# Substitutions in a minibinder against a Nudix hydrolase domain-containing protein

The target was a Nudix hydrolase domain-containing protein from unclassified Phycisphaerae.

Target sequence: MQTPVREGVVIVVVRDSRFLVIRRAAGILAGGAWCFVGGAIESGESQPAAAAREFHEEIGGRIRPIRKVWESCPSPTLKLHWWLAELNGEALRANPAEVAEFRWCTADEIERLEGLLPGNREFLTLLAQGELTL

Starting binder: NEAKEHFEEVNKELEETILNGYKISAKELKKFYEEAKKKAKELGVLEEFLLYAIDFDLIYKEVKKRE

All structures here were modelled, and all effects on binding were predicted from those models rather than measured.

Round 1. The starting binder served as the parent for I18V/L58F/Y60W. In helix 1, I18 grazed the target's R6 and T77. In helix 3, L58 lay against the target's R6 and A40, and Y60 against its L29. Once these substitutions were made, the binder was predicted to bind more loosely. The variant had no reliable pose, so its contacts could not be read, and no single substitution could be blamed.

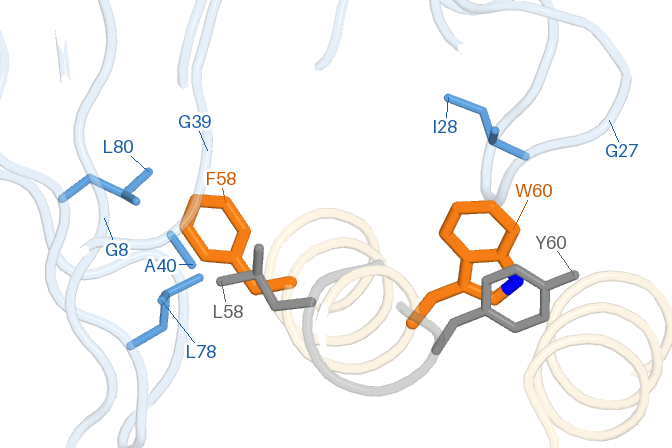
L58F and Y60W near the target's I28, G39, A40 and L78, with old side chains in gray, new ones in orange and target residues in blue. Dashes in these pictures mark polar contacts in a single prediction; some don't hold up in repeat predictions, and the text doesn't count them.

Round 2. Next came L19I/E47L/L51F. L19 in helix 1 had no lasting contact with the target, while in helix 3, E47 brushed the target's P118 and L51 rested on it. The combination was predicted to hurt binding, and its placement was uncertain. A phenyl ring may have fitted the proline less well than leucine did, though either other substitution could have been responsible.

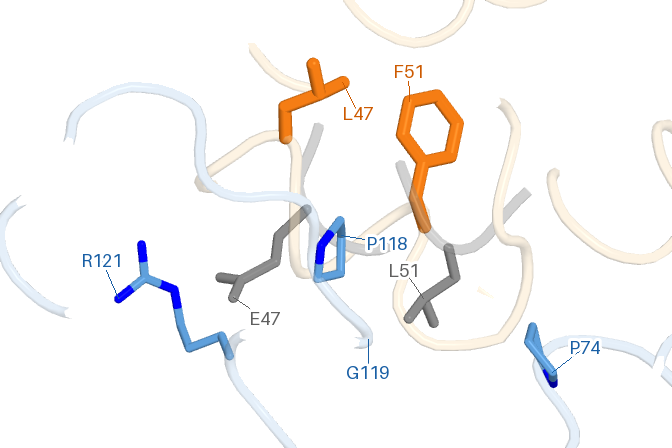
L51F and E47L beside the target's P74, P118, G119 and R121.

Round 3. D55I replaced a helix 3 aspartate that hydrogen-bonded to the target's S75 and T77 and leaned on its L78. Carrying D55I, the binder was expected to attach less firmly. No dependable pose emerged. An isoleucine side chain cannot accept hydrogen bonds, so it probably left the two target hydroxyls without their partner.

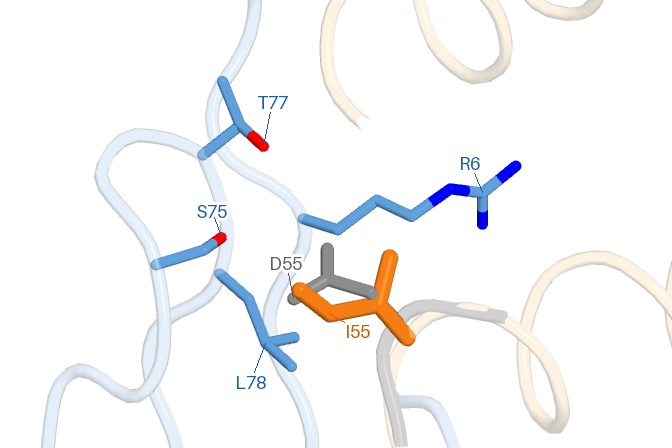
D55I among the target's R6, S75, T77 and L78.

Round 4. Y33F removed the hydroxyl from a helix 2 tyrosine that sat against the target's L29 and A30. Predicted binding strength was lower than for the parent, and the variant could not be placed with confidence. Since the ring remained, the hydroxyl seemed to matter, although the parent's contacts did not show why.

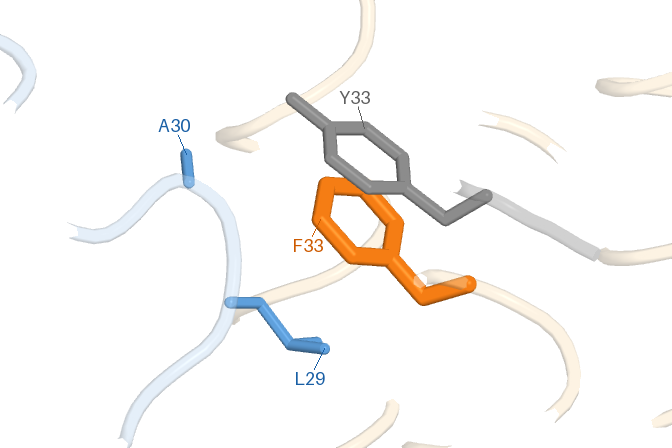
Y33F next to the target's L29 and A30.

Round 5. D57E lengthened a helix 3 side chain that formed a salt bridge with the target's R24. With glutamate in place, the modelled binder held the target more loosely and had no settled pose. The charge was unchanged, so the extra methylene may have made the side chain too long for this spot.

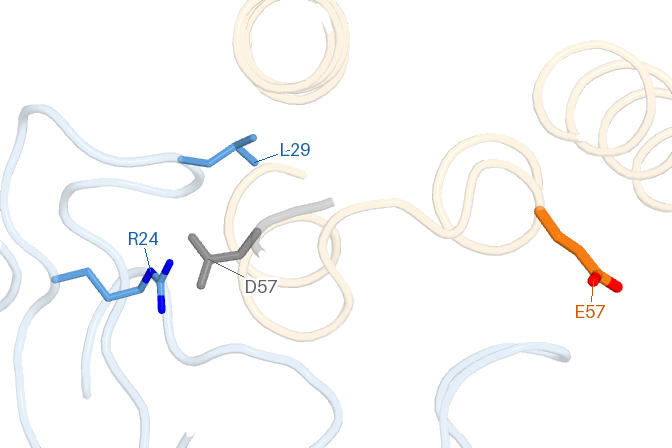
D57E near the target's R24 and L29, with the variant overlaid on the parent's pose.

Round 6. K30T/L50I/I59F spanned two helices. K30 in helix 2 lightly touched the target's G27. In helix 3, L50 rested on the target's P118 and I59 just reached its R6. Together, the substitutions were predicted to weaken binding, and they gave no trustworthy pose. Branching near the backbone at positions 30 and 50, or added bulk at 59, could have disturbed the fit.

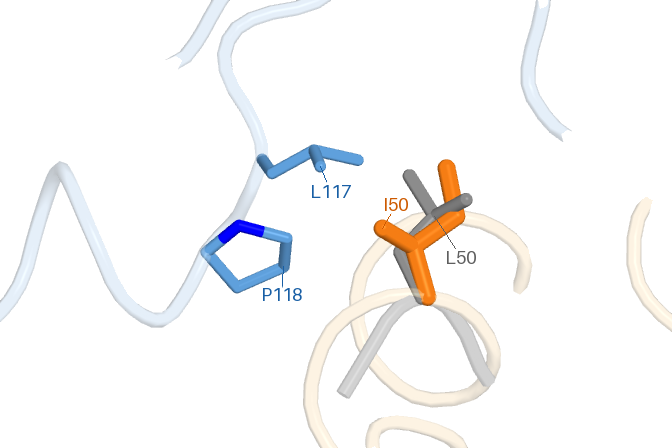
L50I by the target's L117 and P118, with the variant overlaid on the parent's pose.

Round 7. L19R/L51F/Y52K altered L19, which had no steady target contact, and two helix 3 residues: L51 on the target's P118, and Y52 on its S75 and P76. The binder carrying them was expected to hold on less firmly. Its pose was unresolved. Aromatic rings pack well on proline, so losing Y52 was one plausible cost. L51F had also appeared in round 2, but was never tested alone.

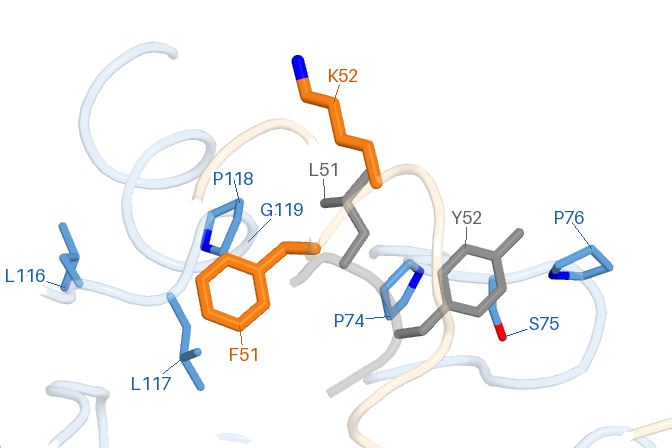
L51F and Y52K near the target's S75, P76, L117 and P118, with the variant overlaid on the parent's pose.

Round 8. Y60S put a small polar residue in place of the helix 3 ring that covered the target's L29. Computed binding strength fell below the parent's, and no convincing pose was found. Serine was probably too small to bury that leucine.

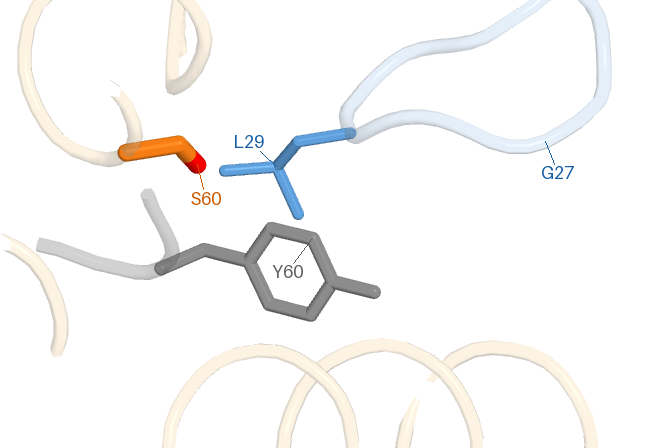
Y60S beside the target's G27 and L29.

Round 9. L50P/D55I/F56L lay entirely in helix 3. L50 contacted the target's P118, D55 engaged its S75, T77 and L78, and F56 lay on its L29. Once all three were changed, predicted binding was looser and the pose was unclear. D55I had already been unfavorable alone, and proline may also have distorted the helix, but their shares could not be separated.

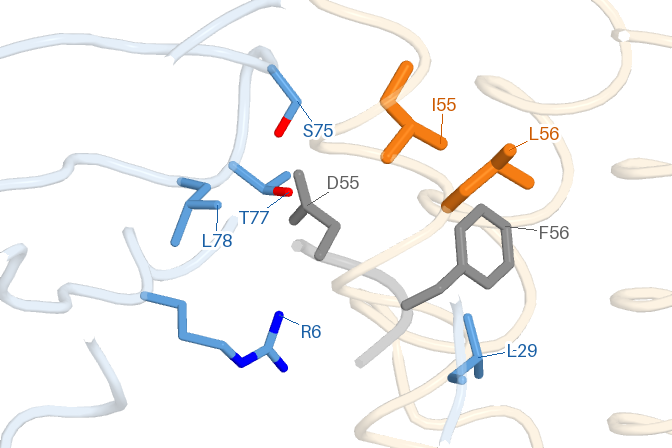
D55I and F56L near the target's L29, S75, T77 and L78, with the variant overlaid on the parent's pose.

Round 10. I18V/D57S/Y60W changed the light contact of I18 with the target's R6 and T77, the salt bridge from D57 to its R24, and the packing of Y60 on its L29. This set was predicted to help binding greatly, and the variant became the parent. V18 still grazed the target's R6, S57 hydrogen-bonded to R24, and W60 covered I28 as well as L29. Elsewhere, the binder's K30 gained packing on the target's L29, and its A53 and I54 on the target's L117. The broader indole and compact serine may have let helix 3 seat more closely. Round 1 had shared I18V and Y60W, so the difference lay in adding D57S, keeping L58, or both.

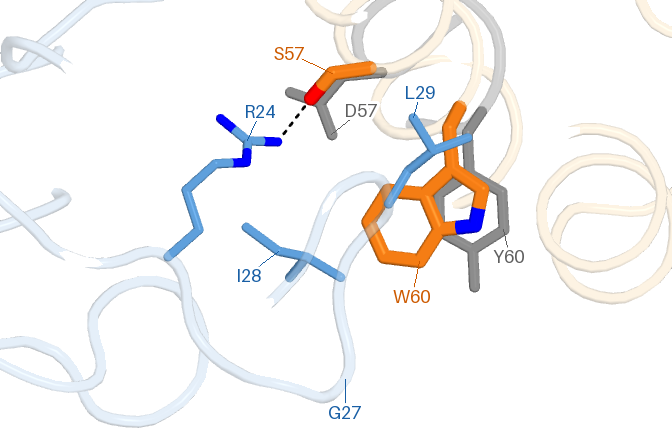
Y60W and D57S with the target's R24, G27, I28 and L29.

Round 11. I59A shortened a helix 3 side chain that, in the new parent, pressed against the target's R6. Carrying I59A, the binder was predicted to attach far more firmly, and this variant became the parent in turn. A59 only brushed the arginine, but helix 1 gained contacts: N11 packed on the target's P76, E15 packed on its P4, and the L14 backbone hydrogen-bonded to its R6. The binder's K30 lost its packing on the target's I28 and L29, and L58 its packing on R6. Removing bulk probably gave the arginine room to engage helix 1, which outweighed those losses.

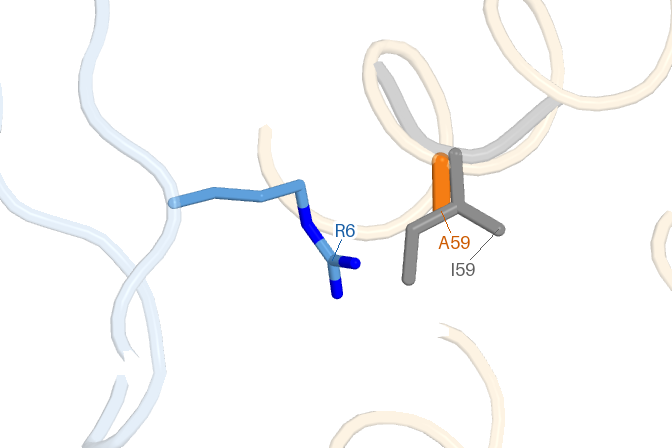
I59A beside the target's R6.

Round 12. E15L replaced a helix 1 glutamate that lay along the target's T3, P4 and T77. Predicted binding strength was lower than for the parent. L15 barely reached P4, the binder's L14 and T17 lost their hydrogen bonds to the target's R6, and V18 came off P4. The longer, polar glutamate apparently suited this threonine-flanked patch and helped keep helix 1 in position.

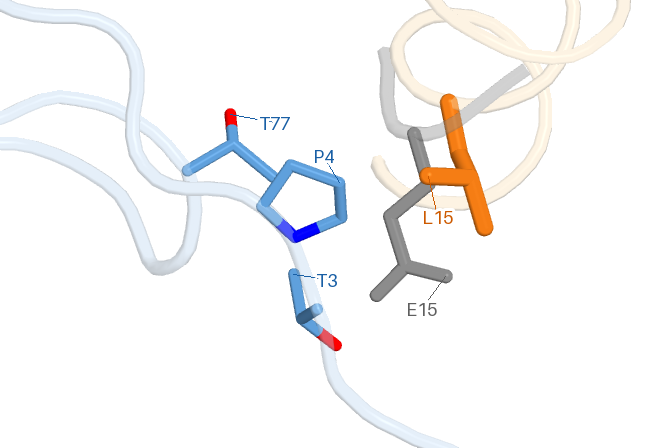
E15L near the target's T3, P4 and T77.

Round 13. L14R changed the helix 1 residue whose backbone hydrogen-bonded to the target's R6. Once arginine was introduced, the binder was predicted to bind much more loosely and had no reliable pose. A new side chain need not break a backbone bond, so the effect was probably indirect, perhaps through the loss of leucine's nonpolar packing.

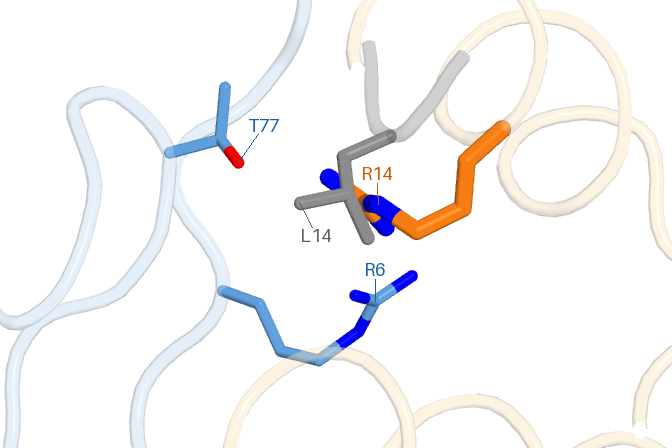
L14R near the target's R6 and T77.

Round 14. L14Q placed a neutral, polar side chain at the same position, again replacing the leucine whose backbone bound the target's R6. It was predicted to hurt binding severely, and left the pose undetermined. Charge repulsion from R6 could not explain both substitutions. More likely, leucine's shape or hydrophobicity helped position helix 1.

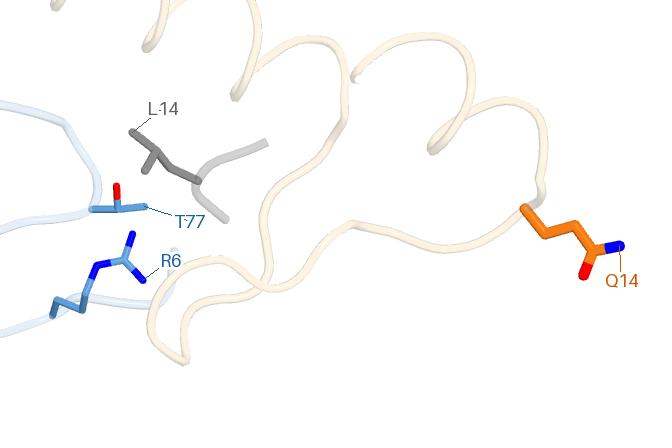
L14Q near the target's R6 and T77, with the variant overlaid on the parent's pose.

Round 15. Y33M/F56I/A59W removed two rings, Y33 on the target's L29 and A30 and F56 on its L29, and enlarged A59, which skimmed its R6. With these substitutions, the binder was expected to attach far less firmly. No credible pose remained. Uncovering L29 and crowding R6 were both plausible causes, but neither was isolated here.

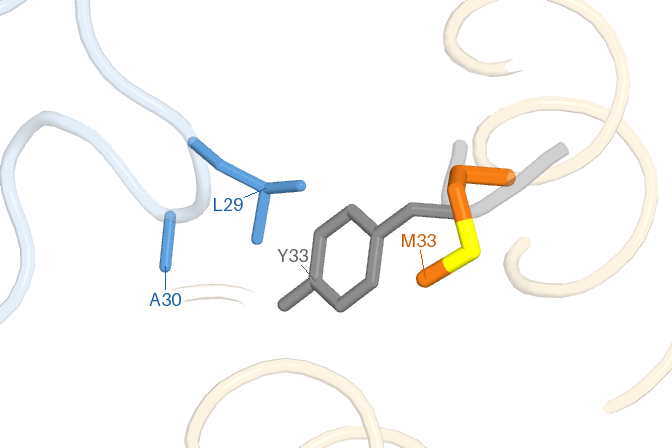
Y33M by the target's L29 and A30, with the variant overlaid on the parent's pose.

Round 16. Y33V changed only the helix 2 tyrosine resting on the target's L29 and A30. Computed binding strength was far below the parent's, and the variant could not be docked with confidence. Valine is short and favors helices poorly, so it may have failed to cover the target's loop. Together with Y33F, this suggested that the position needed the whole tyrosine side chain.

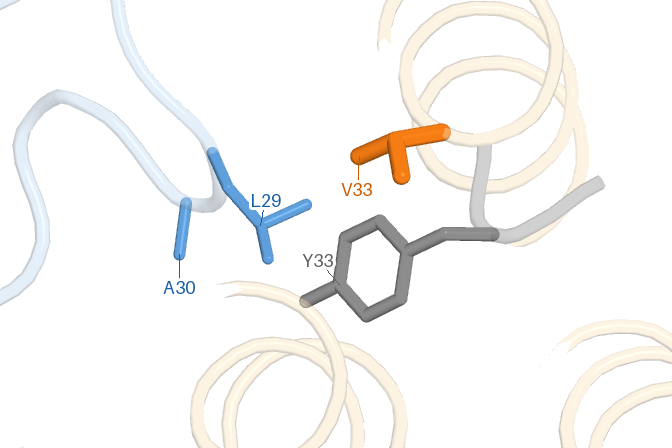
Y33V next to the target's L29 and A30.

The best design overall came from round 11 and carried I18V/D57S/I59A/Y60W. It was predicted to bind far more strongly than the starting binder, with a confidently modelled interface.

Final binder: NEAKEHFEEVNKELEETVLNGYKISAKELKKFYEEAKKKAKELGVLEEFLLYAIDFSLAWKEVKKRE

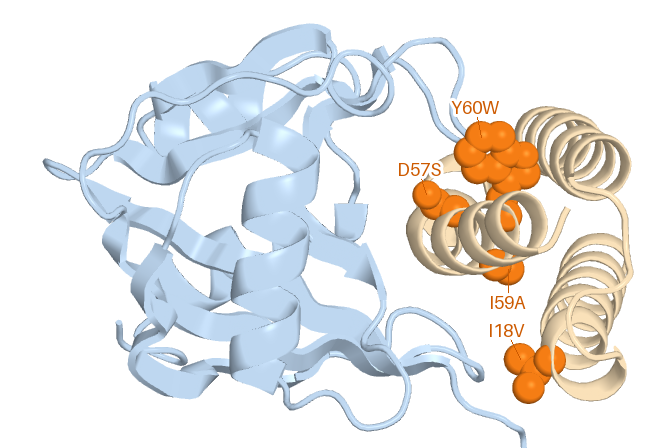
The whole final complex, with the target in pale blue, the binder in pale orange and the side chains that differ from the start as orange spheres.

For this target, the predictions favored aromatic cover over its I28, L29 and A30 loop, supplied by the binder's Y33, F56 and W60. Nonpolar L50, L51, A53 and I54 lay over the target's L117 and P118, and Y52 over its P76, although none of these was tested singly.

The polar contacts centered on the binder's D55, which bonded to the target's S75 and T77 and, in the final model, formed a salt bridge with its R6. That arginine also hydrogen-bonded to the binder's T17, Y22 and L14 backbone. The predictions favored leaving it room with alanine at position 59, and keeping L14 and E15 in helix 1. At position 57, a short hydrogen-bonding side chain served the target's R24, while the binder's K61 and K65 paired with target glutamates.

The predictions argued against replacing Y33, shrinking the ring at 60, making 55 or 15 hydrophobic, making 14 polar, lengthening 57, or keeping a bulky side chain at 59.